Designing an antibody against a PqqD family protein

A glutamate marks one edge of the site on our target, a PqqD family protein from an Oscillospiraceae bacterium. Beside it lie a hydrophobic strand, its neighboring loops and a helix bearing two aromatic rings. The binder is an antibody Fv. All structures and outcomes here are a model's predictions, unverified by experiment.

Target: MKLKYEFTVREIMGEYALVPMGESALRLNGMIITNAVGALLCEKLREEAETDELVQAVLDEFEIDEETAKHDVGEFISYLRSAQLLTE

Starting antibody: VH: QVQLVQSGAEVRKPGASVTVSCKTSGYTFTDYFIVWVRQAPGQGLEWMGVILTRSGGTYFAQKFKGRVTLTRDTSTSTVFMELSSLRSDDTAIYYCARNSDSGVIRLLYGTLDFWGQGTLVTVSS VL: DIVMTQSPLSLPVTPGEAASISCRSSQSLVYTDGKNRLDWYLQKPGQSPQLLIYLASNRDTGVPHRFSGSGSGTEFTLKISRVEAEDVGVYYCMQRLSPPTFGQGTKVEIK

Folding the sequences together gives this model.
């Protein structure tokens, strides 16, 4: 899976805004607010990646348990898929 | 039990400023955004703006940009709304409300699942 | 701004009768996820607003099943299958596709 459109990730004091660029700006009416995990996933999904690779990237970068990492990755991917922002 | 408790009624003269507080309890304060909505006497509801409680970031309806300031104190789980350069048509009940989104994805324009009791601000000469 | 128009603005009902409230938006409220960014709130006399319906058709926790929301795009309806005395108040639709805006409100009252 891979992001269908380009986003800029902007950090504001520990929160992250996914700012749509180009065609995605025409499709999104609201800014998406995420955390450091979501920002990492957005960067990884600029290229093709699978769910288990994304979970591992989160575990490698953050001191969180595997259950939390799987939940956060799953929530993020589920949202992007439902909003038609992923190329499968 | 989620609660949003607002400060008491205020009376001001035109040109002054007012601050309304909104103290939250029963949930993790920084997980949810706080929105401000007002209602002039006998009128409908008007969305004013939102504060991202973790970062302090703020976004406003165009009508209110430049006159409204939203701040928060994470140690007391409290949000503050300041409205400046008051006019008589700012007389209204001001509500704080919680944006229902939490977790890794939170939308700026969210559903308002819990509301404060409202604070009447009266602006009269 | 997206303009929200409600009808009727006043709706007197007899207890036990059905009620229907219409909400129209100046543009489609369908987001990129296929869901309509339209919520319904009830403001009972002397109270703050409370959430009833989110994303056009989903009841909030604890909302009685006599309340139902429907519609898509620019046309939305809130129905109360059997009005009870506790349902009196002003009903507002709110769009949240862009900076949120509310309809004018529909006052439901017992006649």
């Amino acid at each position: 899976m891979k992001l269908k459109y380009e986003f800029t990730v902007r950090e504001i004091m520990g929160e992250y805004a996914l700012v749509p660029m180009g065609e995605s700006a025409l499709r999104l009416n609201g800014m998406i607010i995420t955390n450091a995990v979501g920002a990492l996933l957005c960067e990884k999904l600029r290229e093709e990646a699978e769910t288990d690779e994304l979970v591992q990237a989160v575990l490698d970068e953050f001191e969180i348990d595997e259950e939390t990492a799987k939940h956060d990755v799953g929530e993020f991917i589920s949202y992007l898929r439902s909003a038609q922002l992923l190329t499968e | 039990q989620v609660q949003l408790v607002q400060s008491g009624a205020e009376v001001r003269k035109p040109g002054a400023s007012v601050t309304v507080s909104c103290k939250t309890s029963g949930y993790t304060f920084t997980d949810y955004f706080i929105v401000w909505v007002r209602q002039a006497p006998g009128q409908g509801l008007e969305w004013m703006g939102v504060i991202l409680t973790r970062s302090g970031g703020t976004y406003f309806a165009q009508k209110f940009k430049g006159r409204v300031t939203l701040t928060r104190d994470t140690s007391t789980s409290t949000v503050f709304m300041e409205l400046s350069s008051l006019r008589s048509d700012d007389t209204a009940i001001y509500y704080c409300a919680r944006n229902s989104d939490s977790g890794v994805i939170r939308l700026l324009y969210g559903t308002l699942d819990f509301w404060g009791q409202g604070t009447l601000v009266t602006v009269s000469s | 701004d997206i303009v929200m128009t409600q009808s009727p603005l006043s709706l007197p009902v007899t207890p036990g009768e059905a009620a229907s409230i219409s909400c129209r938006s100046s543009q489609s409220l369908v987001y990129t996820d296929g869901k309509n960014r339209l919520d319904w709130y009830l403001q009972k006399p002397g109270q703050s607003p409370q959430l009833l319906i989110y994303l056009a058709s989903n009841r909030d926790t604890g909302v009685p099943h006599r309340f139902s929301g429907s519609g898509s795009g620019t046309e939305f309806t809130l129905k109360i299958s059997r009005v009870e005395a506790e349902d009196v108040g002003v009903y507002y639709c709110m769009q949240r596709l862009s900076p949120p805006t509310f309809g004018q409100g529909t006052k439901v009252e017992i006649k």

H: and L: mark the heavy and light chains, and unprefixed residues belong to the target. Numbering is sequential along each chain, not an antibody scheme. Initially CDR-H2 meets that glutamate, Glu15, CDR-H3 lies against Ile33, Phe76 and Tyr79, and the light chain reaches Leu28, Asn29 and Ala83. Each design is compared with the incumbent, the best so far.

Design 1. H:isoleucine 105 to valine and L:tyrosine 31 to methionine improve the modelled interface, and both are kept. In CDR-H3, the shorter valine leaves Ile32 but holds Phe76 and Tyr79. In CDR-L1, methionine meets Asn29 instead of Leu28. H:Leu108 gains a backbone hydrogen bond with Met31, perhaps because the smaller side chains let the loops settle.

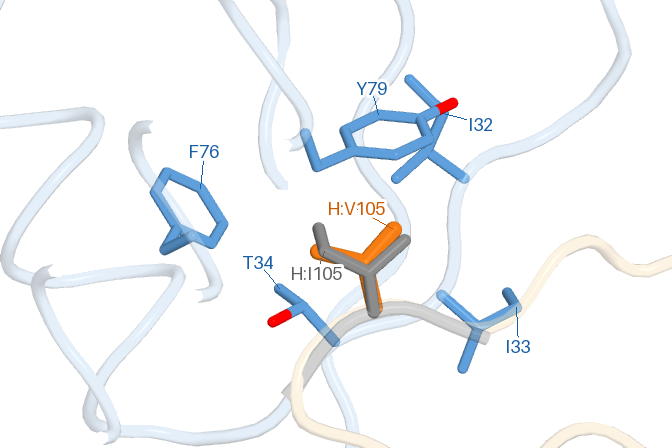
H:isoleucine 105 to valine near Ile32, Phe76 and Tyr79, with the old side chain gray, the new orange and the target blue. These views use one predicted model apiece and draw its polar contacts as dashes; some don't hold up in repeat predictions, and the text doesn't count them.

Design 2. With H:tyrosine 59 to leucine, H:aspartate 101 to glutamate, H:valine 104 to phenylalanine and L:arginine 96 to histidine, predicted binding is much stronger. All four are kept. H:Phe104 adds Asn35 to valine's contacts with Asp72, Glu75 and Phe76, and L:Asp33 gains a hydrogen bond to Gln84. H:59 loses Met31, while H:101 and L:96 make no steady contact. The larger ring is a plausible contributor, but is not tested alone.

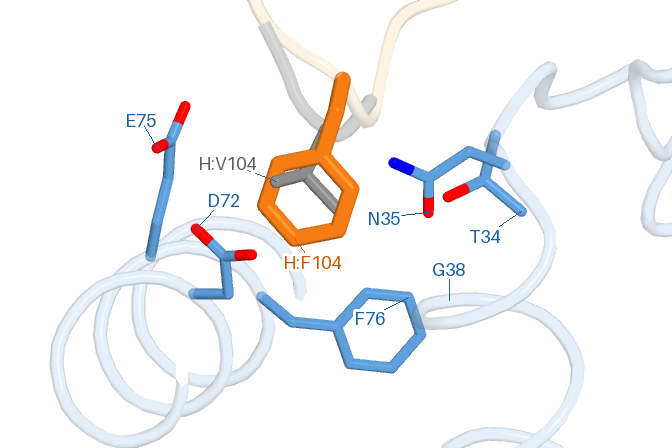
H:valine 104 to phenylalanine among Asn35, Asp72, Glu75 and Phe76.

Design 3. The predicted effect of H:serine 55 to alanine and H:phenylalanine 104 to tyrosine is strongly negative. Alanine, in CDR-H2, loses serine's hydrogen bonds to Glu15. Tyrosine bonds to Asn35 and the Gly38 backbone but gives up Thr34, Asp72 and Glu75, suggesting that its hydroxyl displaces the ring.

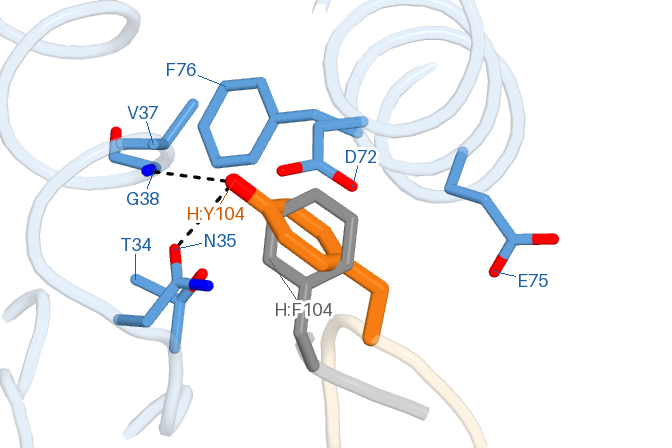
H:phenylalanine 104 to tyrosine near Asn35, Gly38 and Phe76.

Design 4. H:leucine 107 to alanine and L:leucine 97 to glutamine leave predicted binding essentially unchanged, so the incumbent stays. H:107 only grazes the target in either form. In CDR-L3, glutamine loses the packing on Asn29 and a backbone hydrogen bond with Gly30. The Gln84 bond also disappears, at no evident net cost.

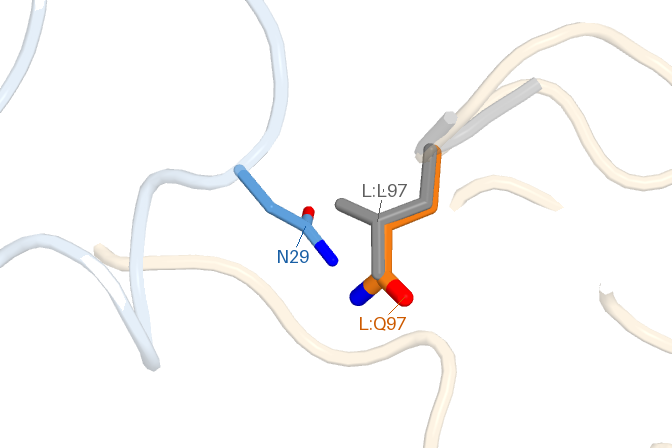
L:leucine 97 to glutamine beside Asn29.

Design 5. After H:leucine 108 to phenylalanine and L:threonine 32 to valine, the modelled interface deteriorates sharply. Phenylalanine preserves leucine's contacts with Met31 and Ile33. Valine matches threonine's shape but lacks its hydroxyl, and loses the hydrogen bond to the Ala83 backbone along with Tyr5 and Leu85. That makes it the likelier culprit.

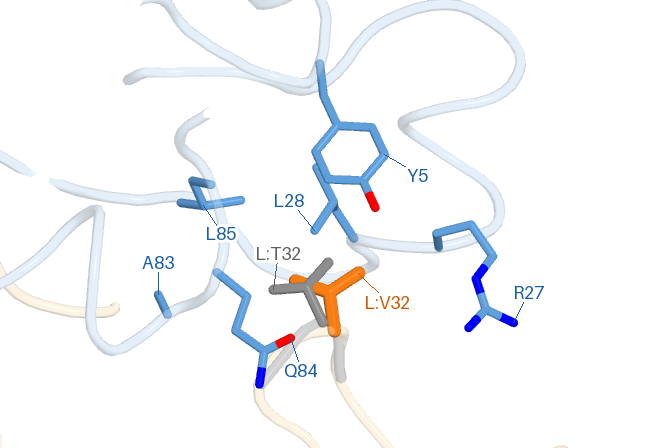
L:threonine 32 to valine near Tyr5, Leu28, Ala83 and Leu85.

Design 6. H:serine 55 to arginine has a neutral predicted effect and is set aside. Arginine rests against Gly14 and Glu15, losing serine's hydrogen bonds and forming no salt bridge despite its charge. The extra packing may offset the loss.

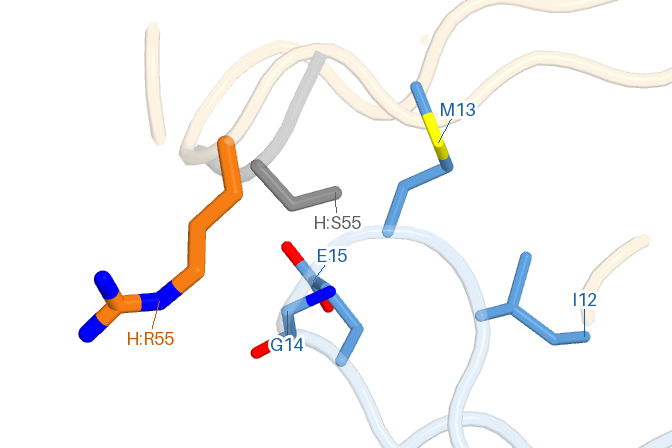
H:serine 55 to arginine beside Gly14 and Glu15.

Design 7. For H:arginine 106 to glutamine with L:threonine 32 to isoleucine, predicted binding is far weaker. Glutamine preserves the backbone pairing with Ile33. Isoleucine touches Tyr5, Pro20 and Leu85 but cannot bond to Ala83, and neighboring light-chain contacts with Leu28, Asn29 and Gln84 vanish. Either replacement could be responsible.

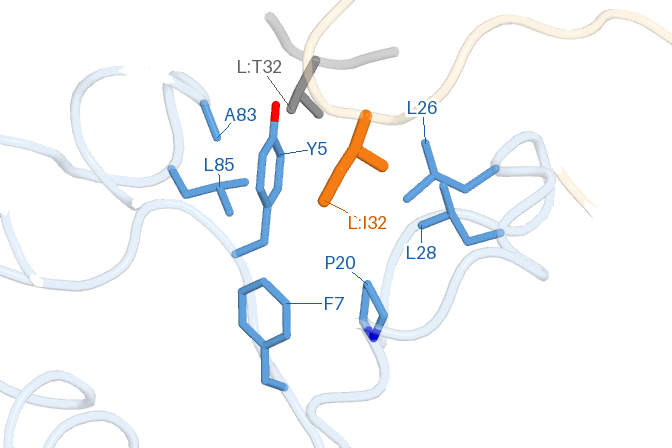
L:threonine 32 to isoleucine among Tyr5, Pro20, Ala83 and Leu85.

Design 8. H:arginine 106 to threonine, on its own, has a large negative predicted effect. The Ile33 pairing survives and only the Gln84 bond goes, so the contacts explain little. Arginine forms a salt bridge with Glu15 in the starting model, which hints that its charge or reach matters.

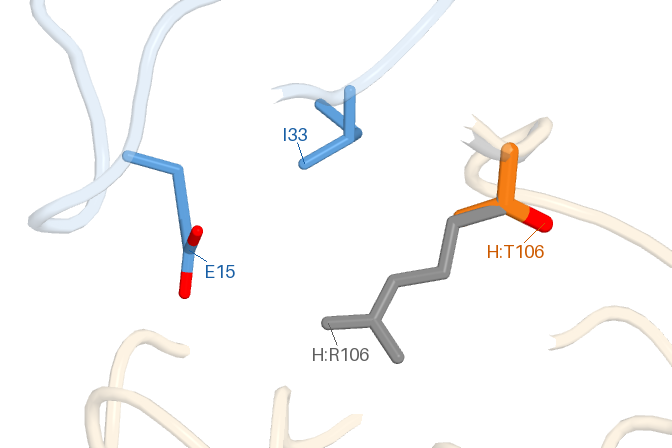
H:arginine 106 to threonine near Glu15 and Ile33.

Design 9. H:phenylalanine 33 to tryptophan and L:methionine 31 to phenylalanine make predicted binding stronger, giving a new incumbent. Tryptophan, in CDR-H1, stays on Ile33. L:Phe31 trades Leu28 for Asn29 and Ile32, and H:Leu107 reaches Gly30, although the Gln84 bond is lost. Broad rings probably suit this hydrophobic strand, but their shares cannot be separated.

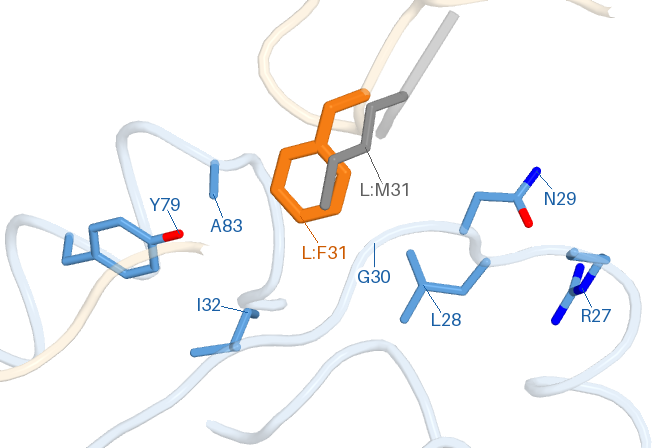
L:methionine 31 to phenylalanine near Leu28, Asn29 and Ile32.

Design 10. L:leucine 97 to valine makes the modelled interface deteriorate greatly. Valine only brushes Asn29, while L:Phe31 loses Ile32 and H:Leu107 loses Gly30. Since the longer glutamine was tolerated in an earlier background, shortness or branching near the backbone may be the problem.

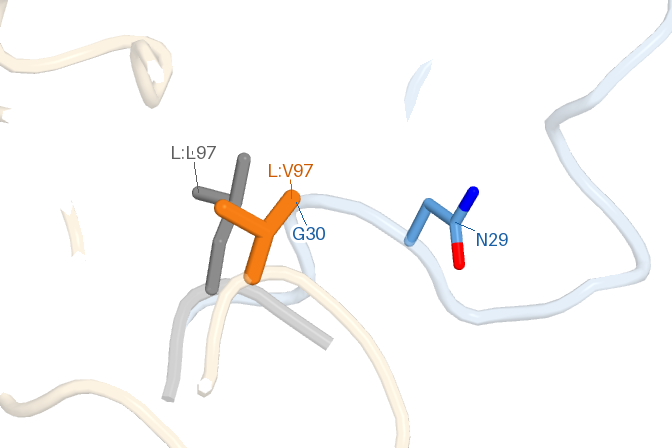
L:leucine 97 to valine beside Asn29 and Gly30.

Design 11. Together, L:threonine 32 to leucine and L:aspartate 33 to leucine give much weaker predicted binding. L:Leu32 keeps Leu28 and Leu85 but forfeits the Ala83 hydrogen bond, and L:Leu33 scarcely reaches Ala83. Again, a nonpolar side chain seems a poor partner for this backbone group.

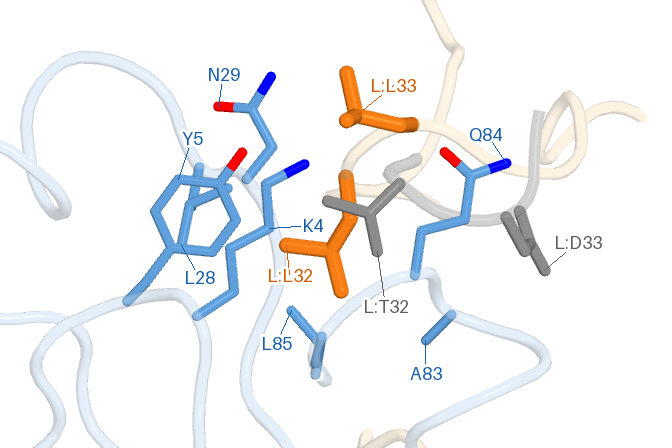
L:threonine 32 to leucine and L:aspartate 33 to leucine near Leu28, Ala83 and Leu85.

Design 12. With H:leucine 52 to histidine, the modelled interface improves, and the replacement is kept. Leucine merely rests on Glu15, whereas histidine hydrogen-bonds to it, taking over from H:Ser55, and also contacts Met13. H:Trp33 and H:Val50 close on Met13 too. A polar ring apparently serves both the carboxylate and its nonpolar neighbor.

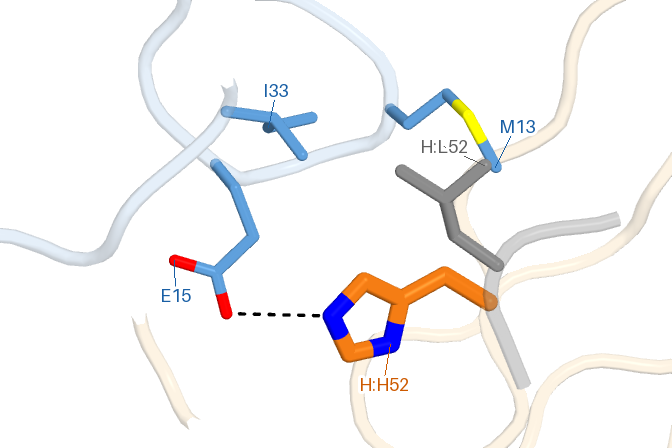
H:leucine 52 to histidine beside Met13 and Glu15.

Design 13. In this new background, H:serine 55 to arginine leaves predicted binding about level, and the incumbent stands. Serine's hydrogen bond to the Met13 backbone gives way to packing on Gly14, seemingly an even trade.

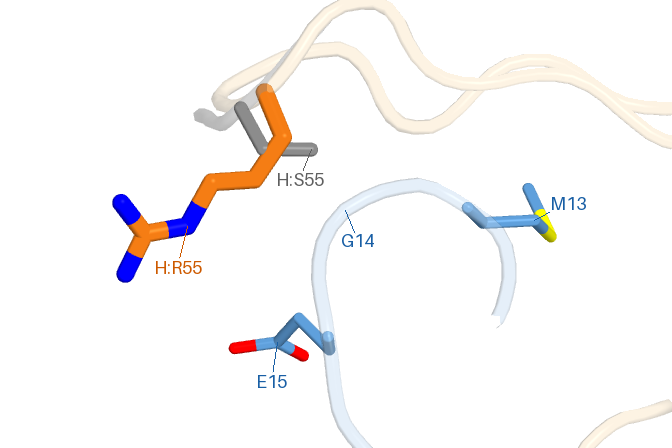
H:serine 55 to arginine near Met13 and Gly14.

Design 14. The predicted effect is heavily negative for H:glycine 57 to alanine, H:threonine 58 to alanine, H:phenylalanine 104 to valine and H:valine 105 to isoleucine. In CDR-H2, H:Ala57 gains Met13 and H:Ala58 stays marginal. H:Ile105 adds Ile32 and Leu80, and H:Arg106 regains its salt bridge, but H:Val104 loses Asp72 and Phe76. Removing the ring may outweigh the gains, though the four replacements are confounded.

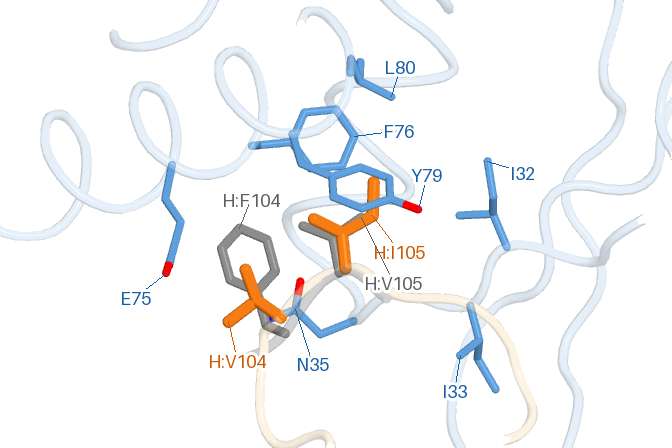
H:phenylalanine 104 to valine and H:valine 105 to isoleucine near Ile32, Phe76, Tyr79 and Leu80.

Design 15. H:leucine 108 to valine makes no appreciable difference to the modelled interface and is not adopted. Valine keeps the Met31 backbone bond and the packing on Met31 and Ile33, although L:Val30 loses a hydrogen bond to Asn29. A smaller aliphatic group appears sufficient.

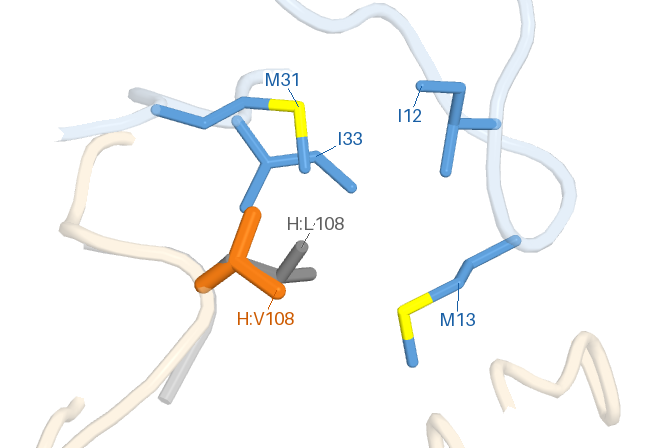
H:leucine 108 to valine beside Met31 and Ile33.

Design 16. Predicted binding is stronger with H:serine 55 to arginine plus H:asparagine 99 to aspartate, and both are kept. Arginine bonds to the Gly14 backbone instead of Met13's and lies against Glu15, while H:Leu107 gains Met31. Since arginine alone was neutral, the gain probably needs H:Asp99, alone or in combination. That CDR-H3 residue has no steady target contact, so its role is unexplained.

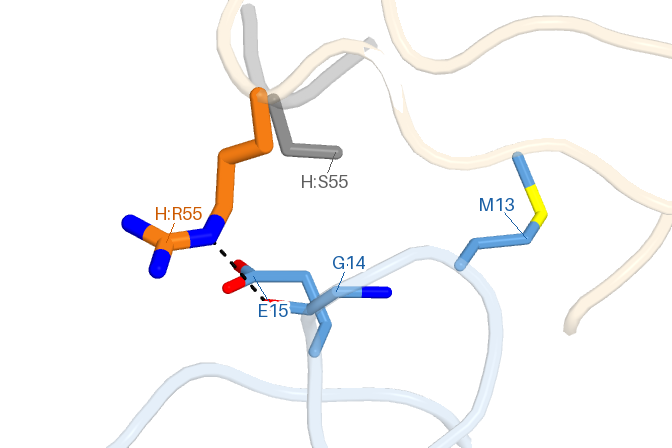
H:serine 55 to arginine near Met13, Gly14 and Glu15.

Design 16 is the best overall, with a confidently modelled interface and predicted binding far stronger than at the start.

Final antibody: VH: QVQLVQSGAEVRKPGASVTVSCKTSGYTFTDYWIVWVRQAPGQGLEWMGVIHTRRGGTLFAQKFKGRVTLTRDTSTSTVFMELSSLRSDDTAIYYCARDSESGFVRLLYGTLDFWGQGTLVTVSS VL: DIVMTQSPLSLPVTPGEAASISCRSSQSLVFTDGKNRLDWYLQKPGQSPQLLIYLASNRDTGVPHRFSGSGSGTEFTLKISRVEAEDVGVYYCMQHLSPPTFGQGTKVEIK

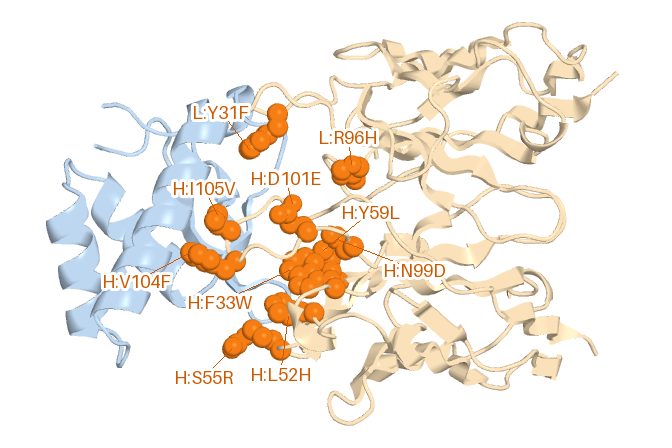
The final complex, with the target pale blue, the antibody pale orange and side chains that differ from the start as orange spheres.

The predictions favor a CDR-H3 that pairs its backbone with Met31 and Ile33 through H:108 and H:106, with leucine or valine at the former and arginine at the latter. The best designs cover Phe76 and Tyr79 with H:Phe104 and H:Val105, and the hydrophobic strand with rings at H:33 and L:31. Near Met13 and Glu15, histidine is favored at H:52, while serine or arginine serves at H:55. The light chain does best with a threonine hydroxyl at L:32 for the Ala83 backbone and leucine at L:97 for Asn29.

The predictions argue against threonine at H:106 and valine at L:97, each tested alone. Less certainly, because other replacements accompany them, they disfavor nonpolar residues at L:32 and tyrosine or valine at H:104.